# Designing an antibody Fv against the putative killer suppression protein HigA from Porphyromonas

Target sequence: MIIEFDNSTIRKTCSSVANAVKAHGKIRADKLFLRLAQIKAANTEDEFKYLPGRFHQLKGSRIGQWSCSLDGNWRLIFRVELRDDGSYAVIIEVIDYH

Starting Fv, with each chain numbered sequentially: VH: QVQLQESGPGLVAPSQSLSITCTVSGFSLTKFAINWVRQPPGKGLEWLGMITQGGSTYYNSALKSRLSISKDNSKSQVFLKMNSLHTDDTARYYCARSDNNVIDYWGQGTTLTVSS VL: DIVLTQSPASLSASVGETVTITCRASGNIDKDLAWYQQKQGKSPQLLVYYAVRLLDGVPSRFSGSGSGTQYSLKINSLQPEDFGSYYCQHYDSFPYTFGGGTKLEIK

Backbone model:
Amino acid sequence: MIIEFDNSTIRKTCSSVANAVKAHGKIRADKLFLRLAQIKAANTEDEFKYLPGRFHQLKGSRIGQWSCSLDGNWRLIFRVELRDDGSYAVIIEVIDYH
Amino acid sequence: QVQLQESGPGLVAPSQSLSITCTVSGFSLTKFAINWVRQPPGKGLEWLGMITQGGSTYYNSALKSRLSISKDNSKSQVFLKMNSLHTDDTARYYCARSDNNVIDYWGQGTTLTVSS
Amino acid sequence: DIVLTQSPASLSASVGETVTITCRASGNIDKDLAWYQQKQGKSPQLLVYYAVRLLDGVPSRFSGSGSGTQYSLKINSLQPEDFGSYYCQHYDSFPYTFGGGTKLEIK
């Protein structure tokens, strides 16, 4: 899938290792880039359930969004969009999910 | 009944290529991922790679340049290829199913010996 | 890559004893850990997943525990069929890696 970013905050965080470490520390930042690589390599939404990171679809106010684990309770939130030129994963945020 | 069965050449010379076929039954390759794992004689287990239900492939980085995993859903077969074999590649090779990232069923394995 | 260190590498015990095998991860794997039993000449068989969940059909004398980087498999009241090798494996990120194994032998 092609990676896009929903907003300037998440785009800046993911733009470099240095920015991700500054925002989240090294352990969470390393996991973030591992998850982004997994999402980029996937061909279809249905594949996410078979990848490490406890990928699952969200419900309620976040219907249509996916969650995958970083460290502890921290999650990467994204959505998938099917467009004429391919599938896009739009990265929304990194949150502490209690 | 879930079953996986590996079939391979048994004995191969160094620098040659390996091709192993995993034939599955009791489940669909369109719904599960298949992992390849090897075990050298008297040693532990090493994960080689995975093919997802959708056909995406992931490899152990130490072996990535020599490995290829593919499948044929209609034949219920998964294929492992490894190029440029060394004597260190001597091992029992397993295919194994995973569900929600957990490997739950293993084949019997097939032994590969790489010898001059 | 996450390195899993199992302890002990080998263990002798009698039928009826209780044993504990440990698995230490080089980084947090968030309970994404499985335990396998491998009898000599056989393929591995899943015992425990998500660090603590027993696969259906596995005897209740097996139990898993742990979180973060520290995990254990406990076998209460050993039976003759429990002897063999035990491996931990993580699936928190690629690559998946296995511990070095613990050989459990009859005393």

Every structure and binding effect described here was predicted by computation, not measured.

1. The first candidate combined VH Q53P with VL S93V and was expected to help, so it became the running best. In CDR-H2, proline gave up glutamine's contacts with target D46 and E47 but still lay against target Y50, while VH T52 and G54 gained hydrogen bonds to E47. In CDR-L3, valine rested against target K31 and L34, where serine had only grazed the surface. Either change could have supplied the gain.

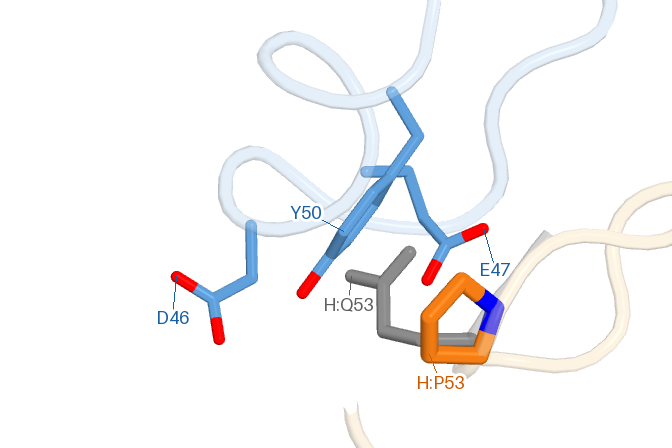
VH Q53P beside target D46, E47 and Y50, with the old side chain gray, the new one orange and target residues blue. Only one of the repeated predictions is pictured each time, with dashes for its possible hydrogen bonds; the discussion ignores those that don't recur across predictions.

2. VL D92Y with VL Y96W was expected to hurt badly. D92 had formed salt bridges with target K31 and R35, and Y96 had lain against target P52. The candidate could not be placed with confidence, so lost charge pairing and added bulk were only possible causes.

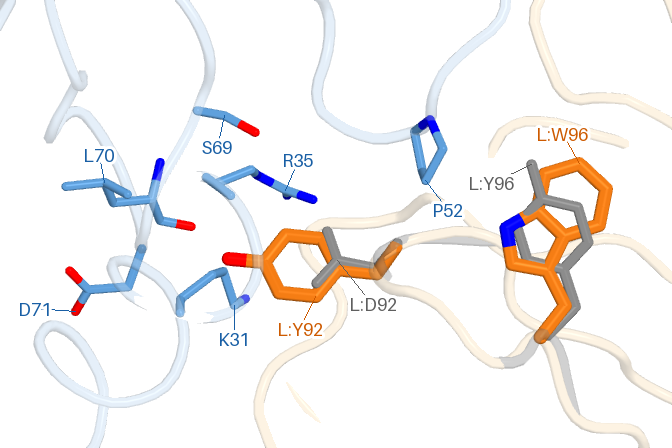
VL D92Y and Y96W, laid onto the earlier pose, with target K31, R35, P52 and S69 to D71.

3. Removing two hydroxyls, through VL Y50F and VL Y96F, was expected to hurt. F50 sat more firmly against target R54, and F96 still met target P52. Yet CDR-H2 lost hydrogen bonds to target E47 and N43, a distant effect that the local contacts did not explain.

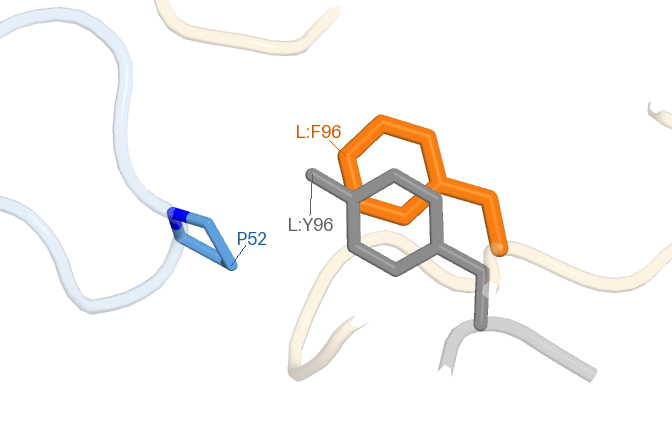
VL Y96F beside target P52.

4. VH P53Q and VH S56N together were expected to hurt severely. They restored the original glutamine and replaced a serine that had hydrogen-bonded to target N43 and E47. No reliable pose emerged. Since the starting design had accommodated glutamine, suspicion fell more on asparagine, which may have been too long for serine's bonding geometry.

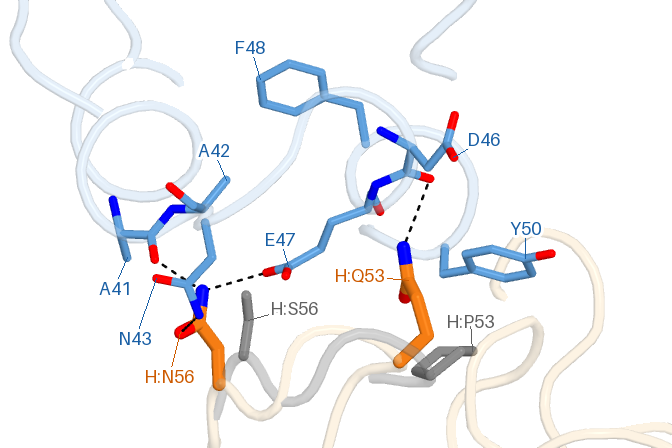
VH S56N and P53Q with target A41 to N43, D46 to F48 and Y50.

5. The pairing of VH A33P and VH N100K was expected to help, and both changes entered the running best. In CDR-H1, proline settled against target Y50, where alanine had no longer held a steady contact. Proline rings often stack well on aromatic side chains, making this the more visible explanation. Position 100 in CDR-H3 had no lasting contact before or after, though an indirect contribution remained possible.

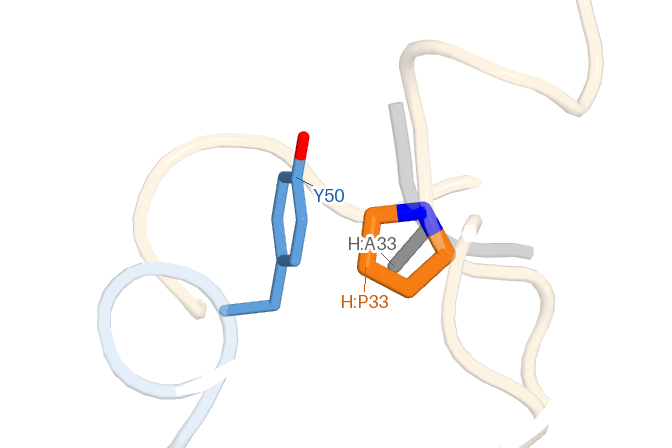
VH A33P beside target Y50.

6. For VH Y58G with VL F94L, the changes were expected to hurt greatly. Y58 had touched target Q38, A41 and L51 and hydrogen-bonded to the target backbone; glycine kept none of this. Leucine retained F94's contact with target P52 but lost Q38 and L51. Stripping both rings probably left L51 poorly covered, and CDR-H2 also lost hydrogen bonds to target E47.

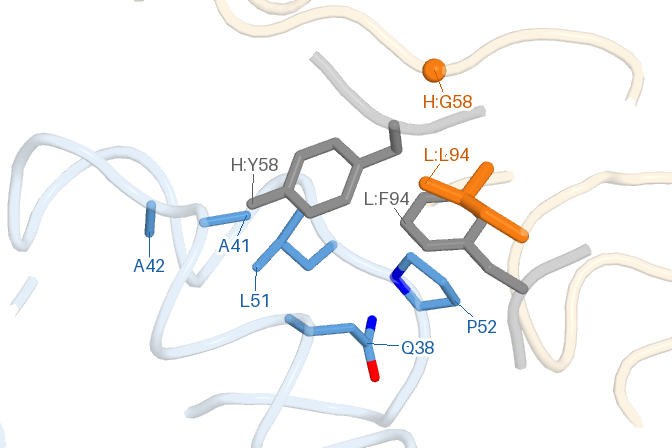
VL F94L and VH Y58G with target Q38, A41, A42, L51 and P52.

7. VH P53L plus VL Y50Q was expected to hurt considerably. Leucine still lay against target Y50, while glutamine lost the light touch that VL Y50 had made on target R54. Such small contact differences hardly explained the drop, although proline's rigidity may have been supporting CDR-H2.

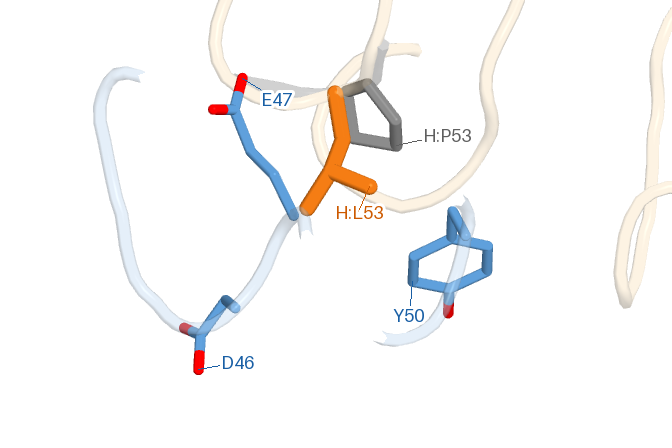
VH P53L beside target D46, E47 and Y50.

8. Next came VH T52I and VH G54S, which were expected to help and were carried into the running best. Isoleucine gave up threonine's hydrogen bond to target E47 but fitted against both E47 and Y50. Serine contacted and hydrogen-bonded to E47, replacing glycine's backbone bonds to target N43 and E47. The pair plausibly improved nonpolar contact while keeping a polar partner for the glutamate.

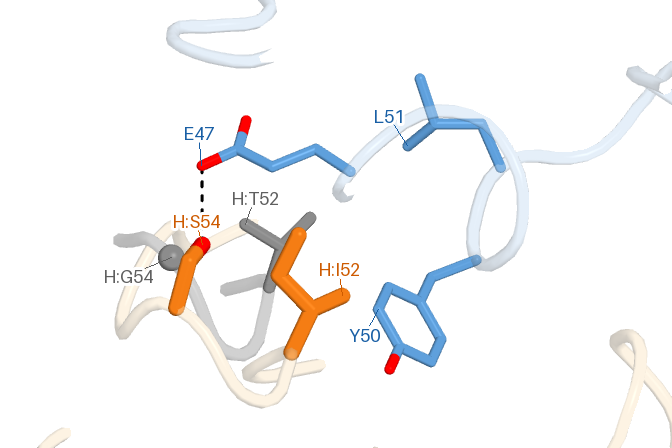
VH T52I and G54S with target E47, Y50 and L51.

9. VH P33Y alongside VL Y50F was expected to hurt heavily, and the complex had no trustworthy pose. Proline had nestled against target Y50, where a tyrosine may not have had room. The VL change, next to target R54, had also appeared in candidate 3 and could have shared the blame.

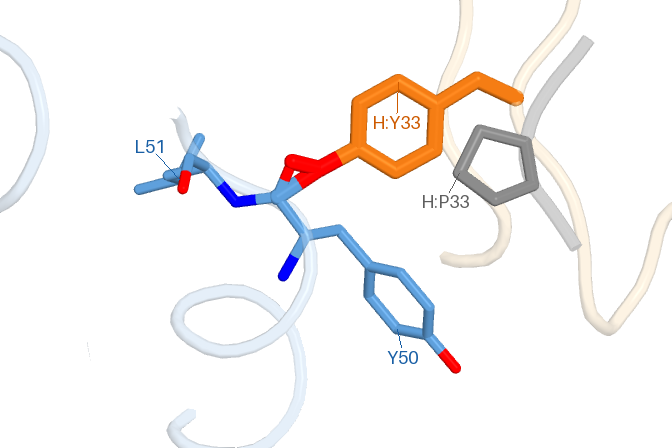
VH P33Y with target Y50 and L51.

10. Adding positive charge through VH P33R and VH S56K was expected to hurt. Arginine kept contact with target Y50 and hydrogen-bonded to the backbone of target K49 and Y50. Lysine formed a salt bridge with target E47 but lost serine's bond to target N43. Meanwhile, VH S54 let go of E47, and VH N101 lost its bond to the backbone of Y50. The long side chains apparently disrupted more than they added.

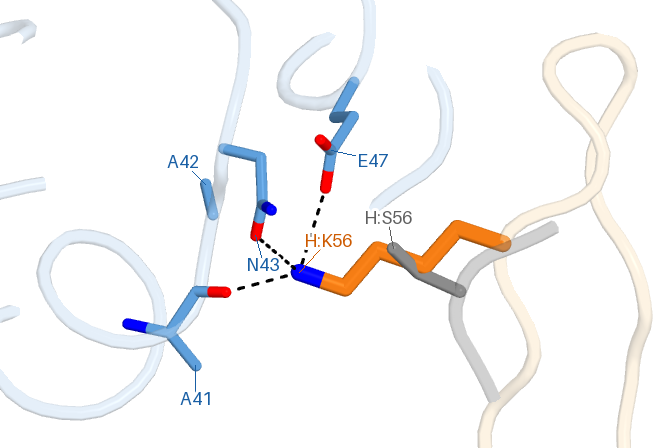
VH S56K with target A41, A42, N43 and E47.

11. With VH S54A and VL V93T, little difference in binding was expected, and the running best stayed unchanged. Alanine lost serine's contacts with target E47, though VH Y58 gained a hydrogen bond to it. Threonine only brushed the target, where valine had rested on K31 and L34. Neither S54 nor V93 therefore seemed indispensable.

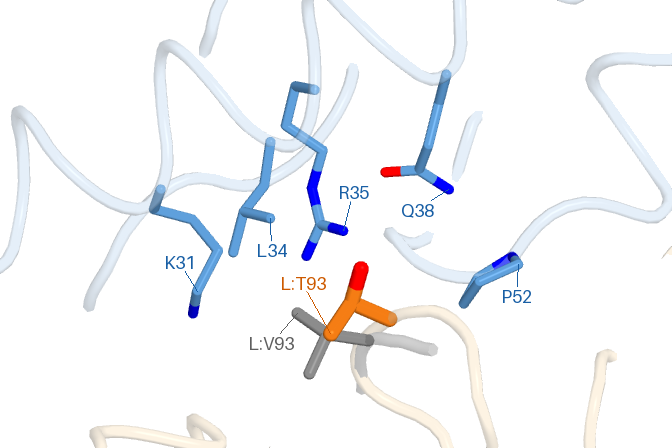
VL V93T with target K31, L34, R35, Q38 and P52.

12. A candidate bearing VH P33F and VL Y96I was expected to fare much worse, the changes hurting enough that no dependable pose was found. The replaced residues had lain against target Y50 and P52, respectively. As in candidate 9, an aromatic ring at VH 33 may have crowded the interface, but losing the ring at VL 96 was another possible cause.

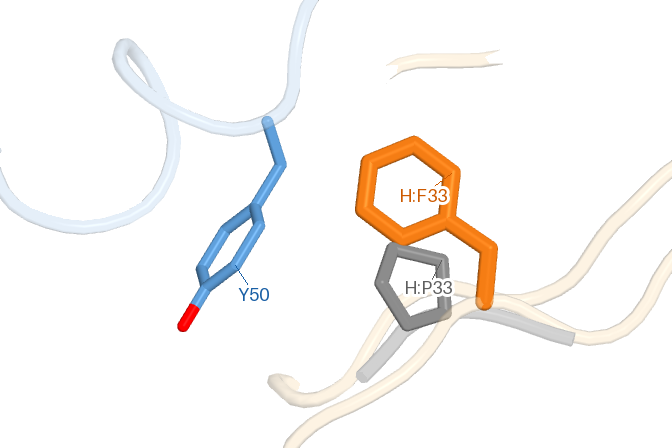
VH P33F beside target Y50.

13. VH S54A, now paired with VL F94Y, was expected to hurt sharply. Alanine scarcely reached target E47. Tyrosine kept phenylalanine's contact with target P52 but lost L51, and contacts from VH S56 to target N43 and VL V93 to target K31 disappeared. Because S54A had been tolerated in candidate 11, the likelier cause was a hydroxyl intruding on a nonpolar patch.

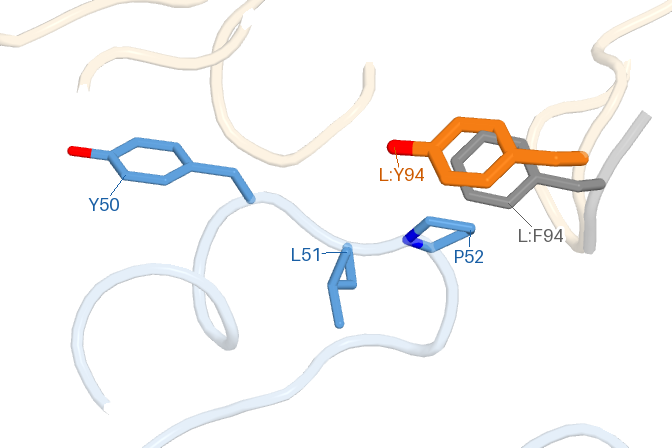
VL F94Y with target Y50, L51 and P52.

14. Combining VH P53L with VL D30Y was expected to hurt a great deal. In CDR-L1, D30 had made a salt bridge and a backbone hydrogen bond with target R54, and had bonded to the backbone of target G72. Tyrosine could not supply that charge, while leucine again removed the proline beside target Y50. The pose was too uncertain to reveal new contacts.

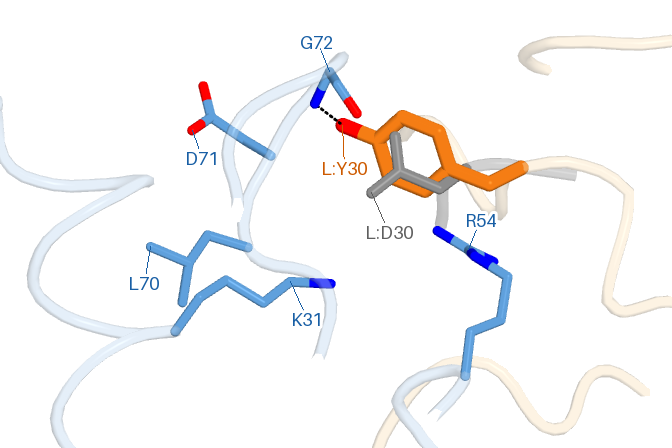
VL D30Y with target K31, R54, L70, D71 and G72.

15. VL D32L and VL Y96R were expected to hurt substantially. Leucine touched target G53 and R54 but forfeited aspartate's salt bridge to R54. Arginine lost tyrosine's contact with target P52 and only grazed target Y50. VL Y50 gained a hydrogen bond to R54, but VH S56, VH N101 and VL D30 all lost bonds. Making the binder more positive near this basic patch was probably unfavorable.

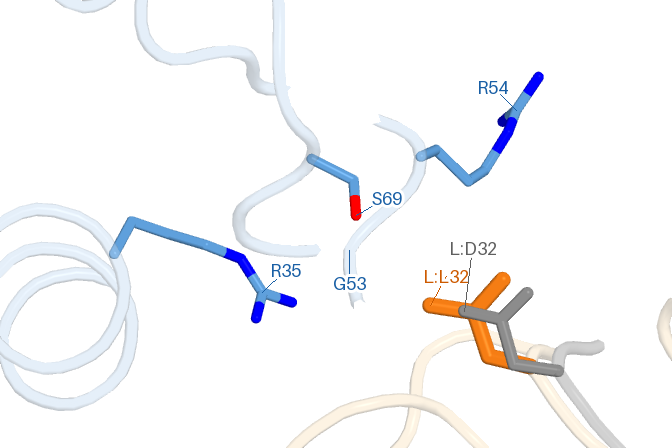
VL D32L with target R35, G53, R54 and S69.

16. Together, VH I52W and VH N101G were expected to hurt severely. I52 had fitted against target E47 and Y50, and N101 in CDR-H3 had hydrogen-bonded to the backbone of target Y50 and L51. Tryptophan may have been too large, and glycine had no side chain to make those bonds. Without a credible pose, neither explanation could be checked.

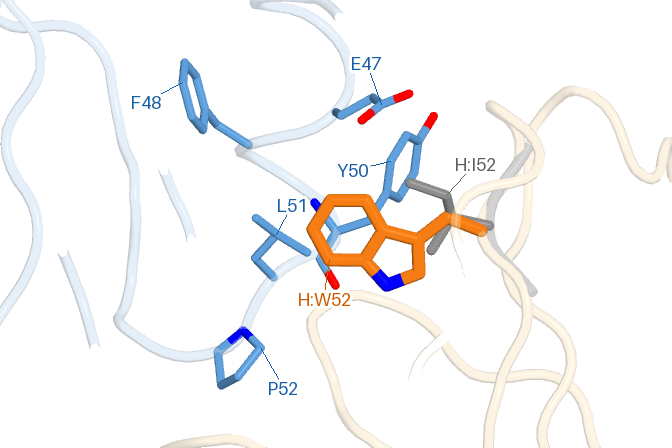
VH I52W, laid onto the earlier pose, with target E47, F48 and Y50 to P52.

17. VH S54T with VH Y58F was expected neither to help nor to hurt, and was not kept. Threonine preserved serine's contact and hydrogen bond with target E47, and phenylalanine covered target L51 as tyrosine had. At VH 58, the ring seemed to matter more than the hydroxyl.

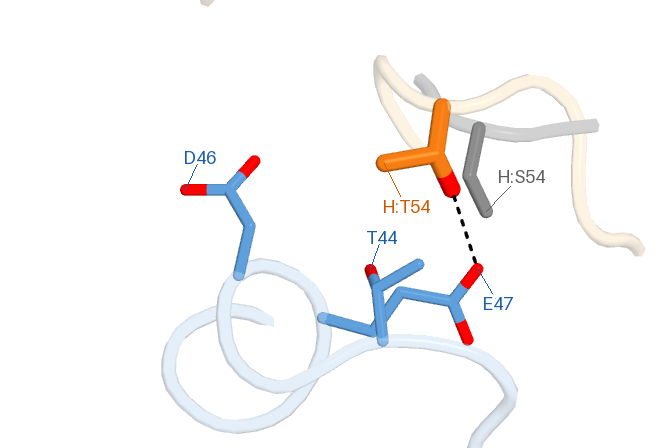
VH S54T with target T44, D46 and E47.

The best design overall was candidate 8, carrying VH A33P, T52I, Q53P, G54S and N100K with VL S93V. It had a confidently modelled interface and was predicted to bind far better than the start.

Final sequence: VH: QVQLQESGPGLVAPSQSLSITCTVSGFSLTKFPINWVRQPPGKGLEWLGMIIPSGSTYYNSALKSRLSISKDNSKSQVFLKMNSLHTDDTARYYCARSDKNVIDYWGQGTTLTVSS VL: DIVLTQSPASLSASVGETVTITCRASGNIDKDLAWYQQKQGKSPQLLVYYAVRLLDGVPSRFSGSGSGTQYSLKINSLQPEDFGSYYCQHYDVFPYTFGGGTKLEIK

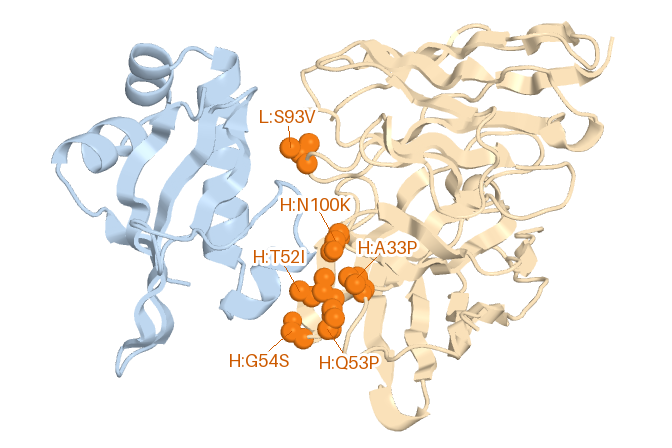
The final complex, with the target pale blue, the binder pale orange and side chains differing from the start as orange spheres.

For this target, the predictions favored compact nonpolar side chains around target Y50: proline at VH 33 and 53, and isoleucine at VH 52. They favored aromatic cover for target L51 and P52 from VH Y58 or F58, VL F94 and VL Y96. Short polar residues suited the neighboring sites, with VH S56 bonding to target N43 and E47, and VH N101 to the target backbone. Aspartates at VL 30 and 32 paired with target R54, and VL D92 with target K31 and R35. VH 54 and VL 93 tolerated some small alternatives.

The predictions disfavored candidates with bulky residues at VH 33 or 52, longer ones at VH 56, or replacements for VH P53, VH N101, those aspartates, VL Y50, VL F94 or VL Y96. Since every change was tested with a partner, these preferences for individual positions remained inferences.